Q: What is the target?

A: An NADPH-dependent FMN reductase from Lactobacillales, possibly just one domain of it. The site is a β-strand and the helices on either side.

Q: Here is the target sequence: MKTVVISGSNVGTKSRVAADEYIRQAKIYRPDADMELIDLAEKDMVFSDGRNYFEYPGDTAQVLKTIMAADVLVFTMPTFQASYPATVKNLFDLLPVNAFRDKVVGVINTAGSPRHYLMVETQLMPILNYNEGHCRQQVRLY

And here is the starting 68-residue minibinder: MIKYLFVADFDLESGDFQFDIYRFKDGKMERLLSYRSKNGDEKSFREVVLLPEEVSDEKIEELIERFR

How do they meet?

A: The binder's first strand pairs with the target strand around Val105 to Asn109. Its sheet faces the target helix bearing Met125, and its first helix faces the one bearing target Tyr22. All structures and changes in binding here are computed, with no measurement to confirm them.

Q: Binder Ile2 touches target Phe100, Val105 and Leu128, Asp9 hydrogen-bonds to target His116, and Leu51 has no steady partner. Do I2N, D9N and L51K leave affinity intact?

A: No, predicted affinity drops, and no reliable pose emerges. A polar asparagine may suit Ile2's greasy niche poorly, but the three mutations cannot be separated. The starting design stays.

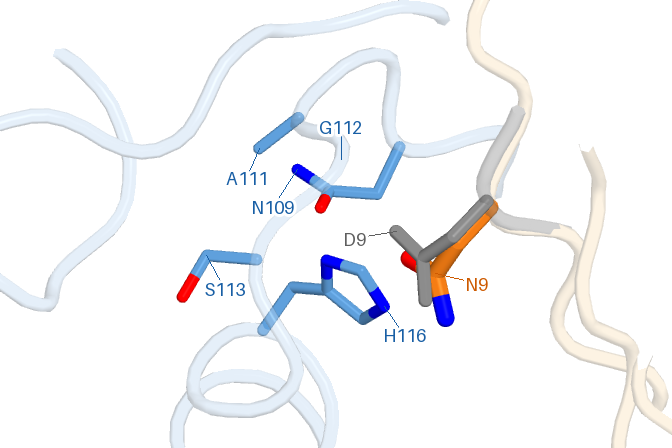
D9N near target Asn109 and His116, with the old side chain gray, the new one orange and target residues blue. In every panel, a dashed line is a polar contact in that particular model; some don't hold up in repeat predictions, and the text doesn't count them.

Q: Binder Val7 touches target Val107, His116 and Val120, and Arg46 rests on target Gln25. Would V7I with R46K disrupt binding?

A: No, modelled binding looks undisturbed. Ile7 keeps both valines and Lys46 keeps Gln25, as might be expected of conservative swaps. Neither is adopted here.

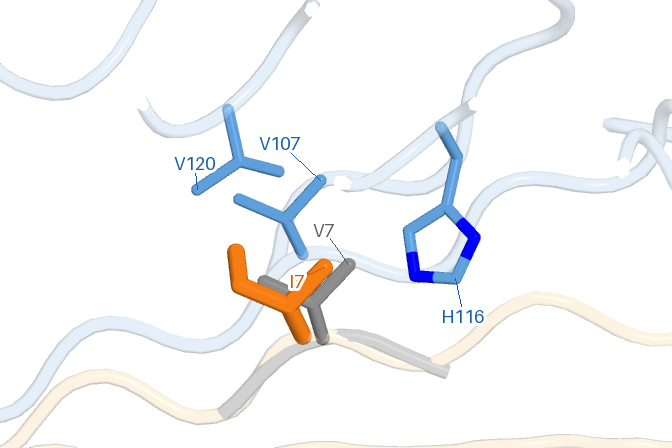
V7I with target Val107, His116 and Val120.

Q: Binder Lys3 lies against target Asp102 and pairs its backbone with target Lys103. What happens to affinity with K3L?

A: Predicted affinity falls, and the mutation is dropped. The binder has no dependable placement. Leucine removes a positive charge beside an aspartate, which may be the cost.

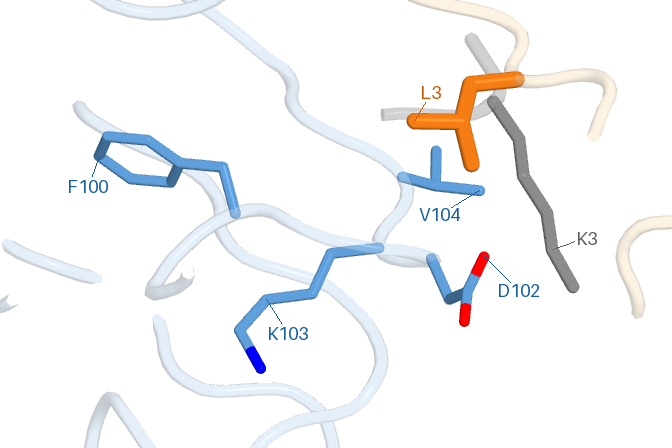
K3L laid onto the earlier pose, near target Asp102 and Lys103.

Q: Besides Lys3's contacts, binder Ala8 makes backbone hydrogen bonds to target Val107 and Asn109, while Leu12 has no regular contact. Do K3R, A8P and L12I leave affinity intact?

A: No, computed affinity drops, the pose is uncertain, and the mutant is discarded. Proline is the likeliest cause, since it lacks the backbone NH that strand pairing needs, though it is not tested alone.

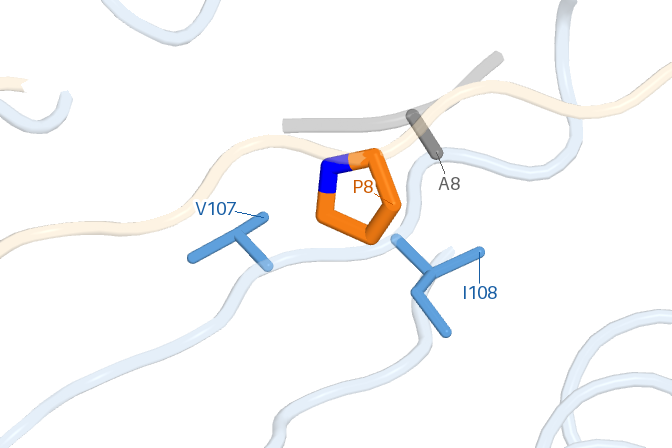
A8P with target Val107 and Ile108.

Q: Binder Gly27 makes no steady contact, and Arg31 grazes target Tyr117. Would G27P with R31K disrupt binding?

A: No, predicted binding is about the same. Pro27's backbone hydrogen-bonds to target Asn129 and Lys31 forms a salt bridge with target Glu121. Lost packing at binder Phe6 and Val7 may offset these gains. The starting design remains.

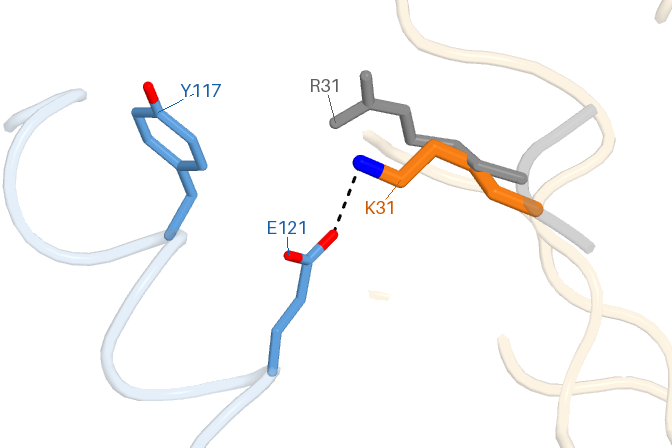
R31K with target Tyr117 and Glu121.

Q: Back at binder Lys3, beside target Asp102, what happens to affinity with K3H?

A: It falls in the prediction, again without a trustworthy pose, so lysine stays. Histidine is mostly uncharged, which fits the idea that Asp102 favors a positive neighbor.

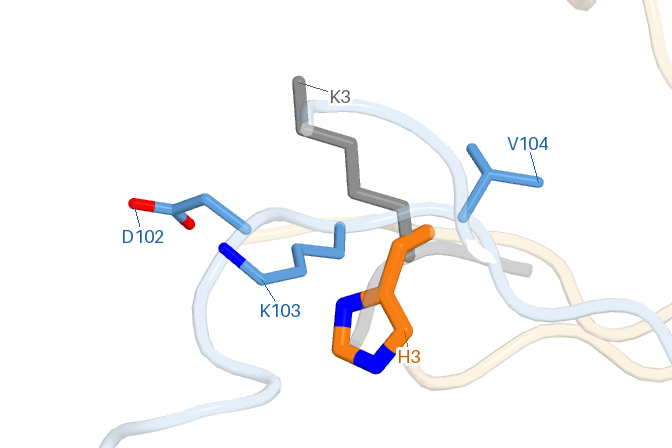
K3H laid onto the earlier pose, near target Asp102, Lys103 and Val104.

Q: Binder Tyr4 touches target Val104 and pairs with Val105, Leu12 is free, and Leu50 brushes target Tyr22. Do Y4F, L12M and L50M leave affinity intact?

A: Yes, predicted affinity is intact, though no better, so none is kept. Phe4 retains tyrosine's contacts, suggesting the hydroxyl is dispensable. Met12 reaches target Val17 and Met50 reaches target Ala26 and Tyr29, while binder Glu54 loses its salt bridge to target Arg30.

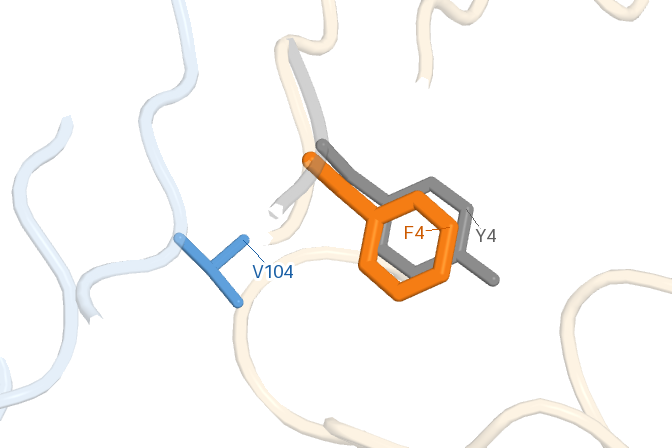
Y4F with target Val104.

Q: Binder Val7 sits among target Val107, His116 and Val120, Phe10 pairs its backbone with target Asn109, and Glu53 skims target Met1 and Ala33. Would V7I, F10I and E53Q disrupt binding?

A: No, they enhance predicted binding, and this becomes the best design so far. Ile7 touches both valines, Ile10 adds packing on target Ile108, and Gln53 hydrogen-bonds to target Thr3 and Tyr22. V7I was neutral alongside R46K, so the other two probably matter more.

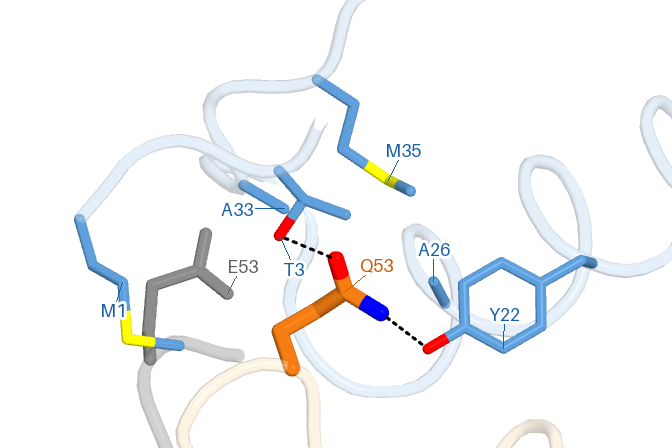
E53Q, with the old binder laid onto the new pose, near target Thr3 and Tyr22.

Q: Binder Ile2 now touches target Phe100 and Val105, Phe6 pairs with target Val105 and Val107 and covers Gly106, and Glu54 has no steady partner. What happens to affinity with I2E, F6R and E54R?

A: Predicted affinity falls sharply, with no credible pose, and all three are dropped. Charges at positions 2 and 6 would face nonpolar surface, a plausible reason.

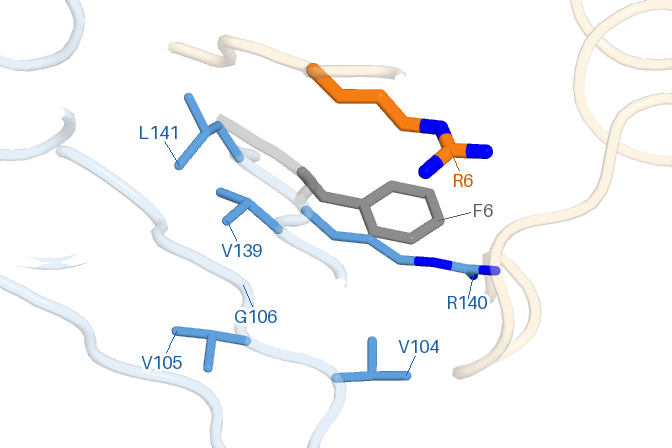
F6R with target Val104, Val105 and Gly106.

Q: Does I2F alone, replacing that isoleucine against target Phe100 and Val105, leave affinity intact?

A: Yes, modelled affinity is intact. Phe2 touches target Leu128 and makes backbone hydrogen bonds to target Phe100 and Glu132. The position seems to accept another hydrophobic residue, but without a gain Ile2 stays.

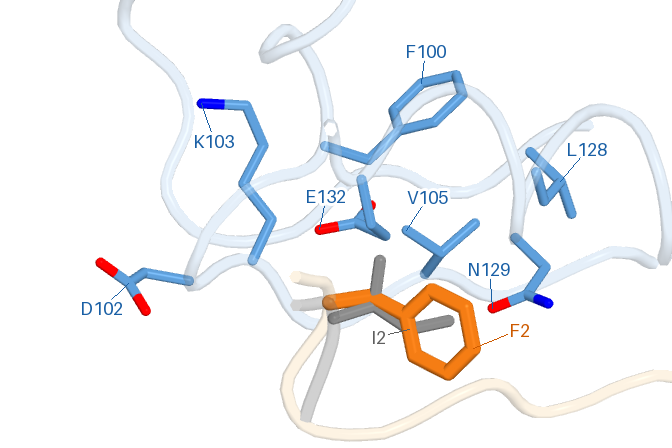
I2F with target Phe100, Leu128 and Glu132.

Q: Binder Asp20 only brushes target His116 and Tyr117. Would D20R disrupt binding?

A: No, it enhances predicted binding and joins the best design so far. Arg20 lies against Tyr117, hydrogen-bonds to its backbone and forms a salt bridge with target Glu121. Replacing a short acid with a long base near that glutamate probably turns repulsion into attraction.

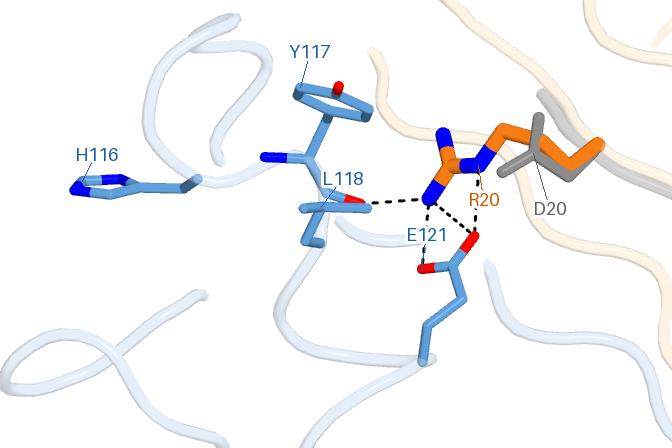
D20R with target His116, Tyr117 and Glu121.

Q: Binder Phe6 rests on target Val104, Asp9 hydrogen-bonds to target Asn109 and touches Tyr117, and Ile10 leans on target Ile108. What happens to affinity with F6Q, D9S and I10M?

A: Computed affinity falls, and the mutant is set aside. Ser9 and Met10 keep those contacts, whereas Gln6 keeps its backbone pairing but loses Val104. That lost packing may be responsible, although no mutation is isolated.

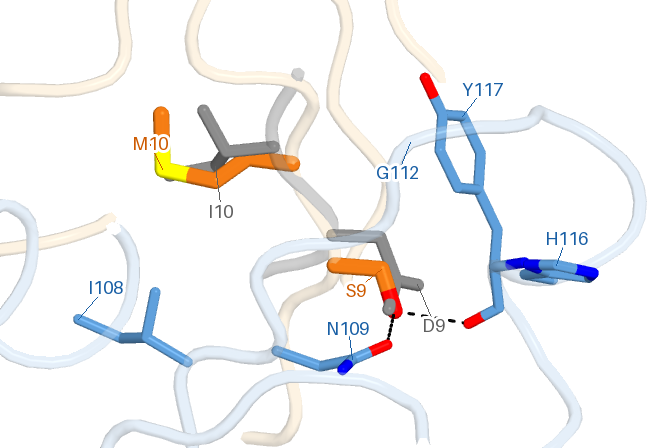
I10M and D9S with target Ile108, Asn109 and Tyr117.

Q: Binder Leu50 touches target Gln25 and Tyr29. Does L50E leave affinity intact?

A: Yes, it is predicted to be intact. Glu50 keeps Tyr29 and lets go of Gln25. The position is probably exposed enough to tolerate a charge. Leucine stays.

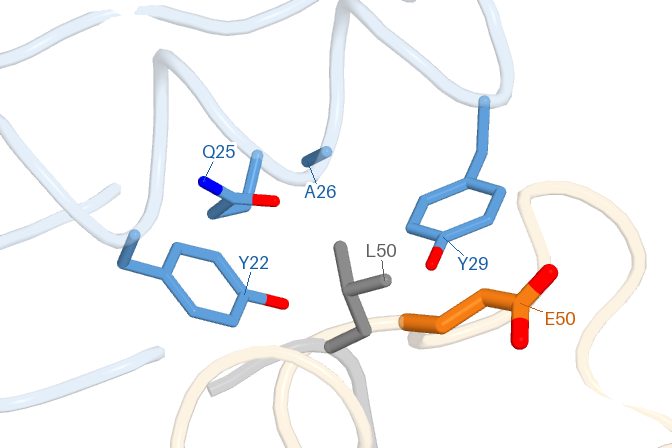
L50E with target Gln25 and Tyr29.

Q: With binder Phe6 on target Val104 and Arg46 on target Gln25, would F6L and R46K disrupt binding?

A: Yes, modelled binding is disrupted, and both are left out. Lys46 keeps Gln25, but Leu6 loses Val104 despite holding the backbone pairing. Since R46K was part of a neutral mutant, the missing ring is the stronger suspect.

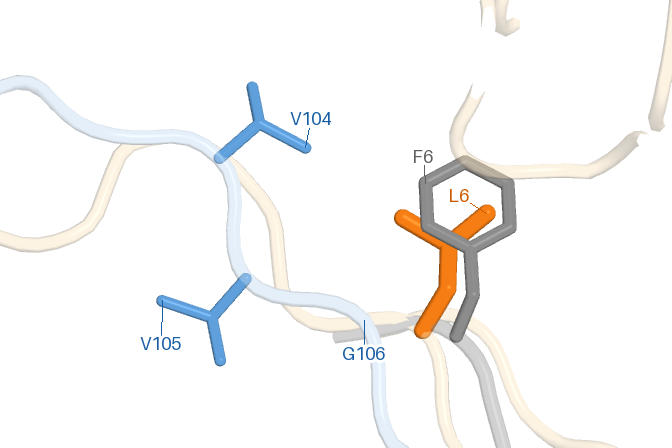
F6L with target Val104, Val105 and Gly106.

Q: Binder Ala8 pairs with the target strand and touches its Ile108, Asp9 contacts target Asn109 and Tyr117, and Val48 has no steady contact. What happens to affinity with A8L, D9N and V48F?

A: Predicted affinity rises, and all three enter the best design so far. Leu8 keeps alanine's contacts, Asn9 adds a hydrogen bond to Tyr117's backbone, and Phe48 reaches Ile108. The larger side chains may fill space around Ile108, but the credit cannot be divided.

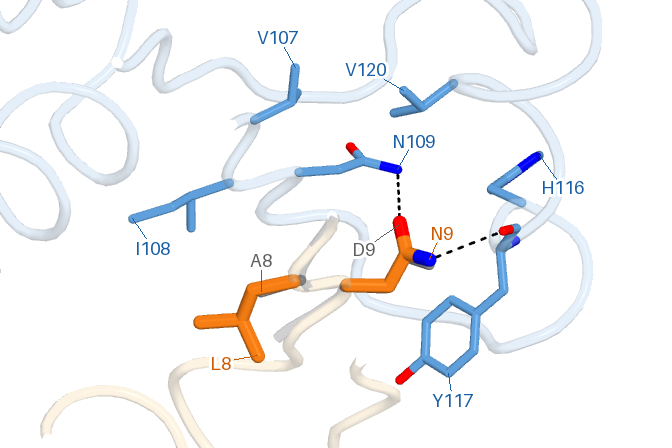
A8L and D9N with target Ile108, Asn109 and Tyr117.

Q: Binder Ile7 sits against target Val120 and Glu121. Does I7L leave affinity intact?

A: No, predicted affinity drops, so Ile7 stays. Leu7 trades Val120 for target Val107, and binder Asn9 loses its bond to target Tyr117. Valine and isoleucine both branch at the β-carbon and favor strands, which may be what leucine lacks.

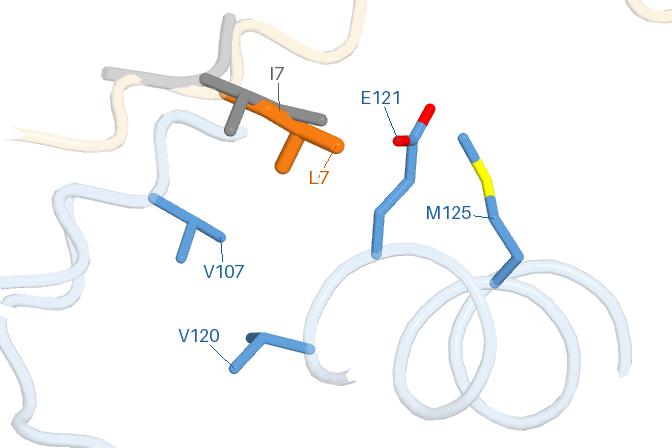
I7L with target Val107, Val120 and Glu121.

Q: Binder Leu50 now touches only target Tyr29. Would L50E disrupt binding in this setting?

A: No, computed binding looks undisturbed. Glu50 keeps Tyr29, again suggesting a permissive position, and the mutation is not kept.

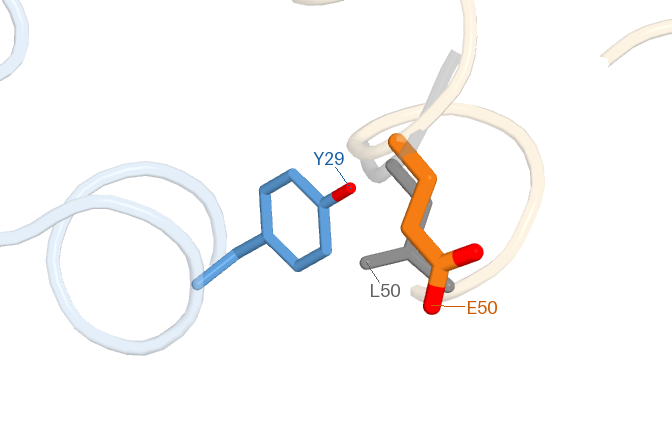
L50E with target Tyr29.

Q: Binder Phe6 touches target Val104, and Leu12 touches target Lys14 and Thr110. The binder's own Tyr22 hydrogen-bonds to target Glu121 and rests on Met125. What happens to affinity with F6Y, L12D and Y22P?

A: Predicted affinity falls steeply, and the mutant is rejected. The pose shifts. Tyr6 moves onto target Val105 and Gly106, and Asp12 gains a salt bridge with Lys14, but Pro22 loses both the hydrogen bond and Met125. Proline probably distorts the binder's second strand, though the other mutations may contribute.

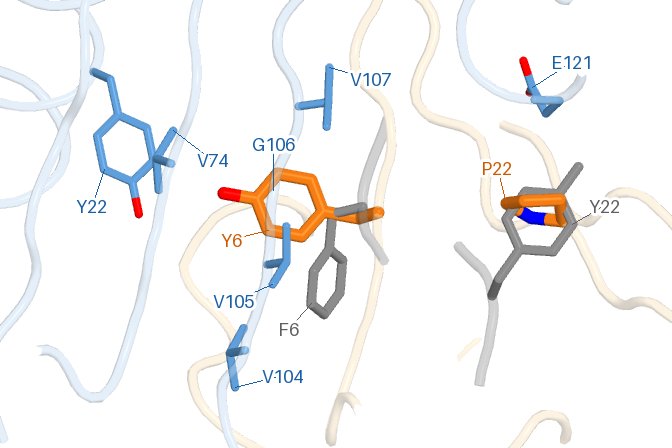
F6Y and Y22P with target Val105, Gly106 and Glu121.

Q: Binder Arg46 now has no steady partner, and Pro52 grazes target Met1, Tyr22 and Val72. Do R46K and P52T leave affinity intact?

A: Predicted affinity actually increases, and both are kept. Lys46 only brushes target Gln25, while Thr52 packs against target Tyr22 and hydrogen-bonds to it. Threonine is the likelier contributor, since neither earlier mutant with R46K improved.

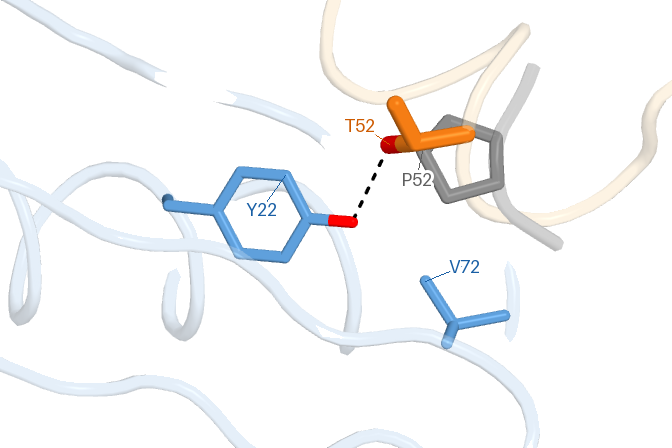
P52T with target Tyr22 and Val72.

Q: Which design is best overall?

A: This last one, carrying V7I, A8L, D9N, F10I, D20R, R46K, V48F, P52T and E53Q. It is predicted to bind far better than the start, with a confidently modelled interface.

Its sequence is: MIKYLFILNIDLESGDFQFRIYRFKDGKMERLLSYRSKNGDEKSFKEFVLLTQEVSDEKIEELIERFR

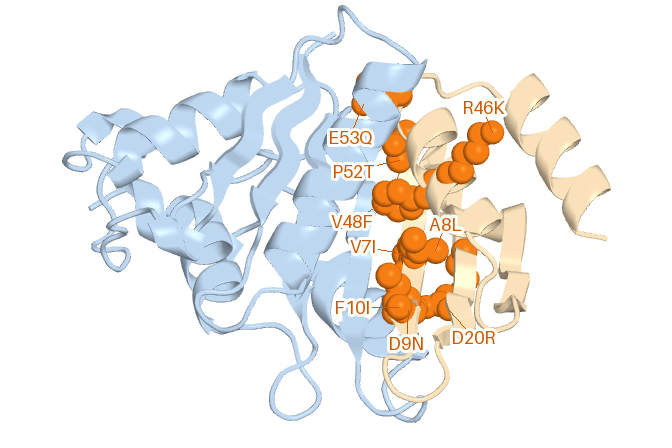
The final complex, with the target pale blue, the binder pale orange and side chains that differ from the start as orange spheres.

Q: What does this target want from a binder?

A: The predictions favor an unbroken strand paired with target Lys103 to Ala111. Along it they favor a hydrophobic residue at binder position 2, lysine at 3 beside target Asp102, phenylalanine at 6 against target Val104, and a β-branched residue at 7 against target Val120. Binder Leu8, Ile10 and Phe48 surround target Ile108, although each arrived with other mutations.

On one flank, arginine at 20 suits target Glu121, the clearest single gain, with binder Tyr22 alongside. On the other, neutral polar residues at 52 and 53 hydrogen-bond to target Tyr22. Position 50 is forgiving. The predictions argue against prolines in the contacting strands, polar or charged residues at 2 and 6, uncharged replacements for Lys3, and leucine at 6 or 7.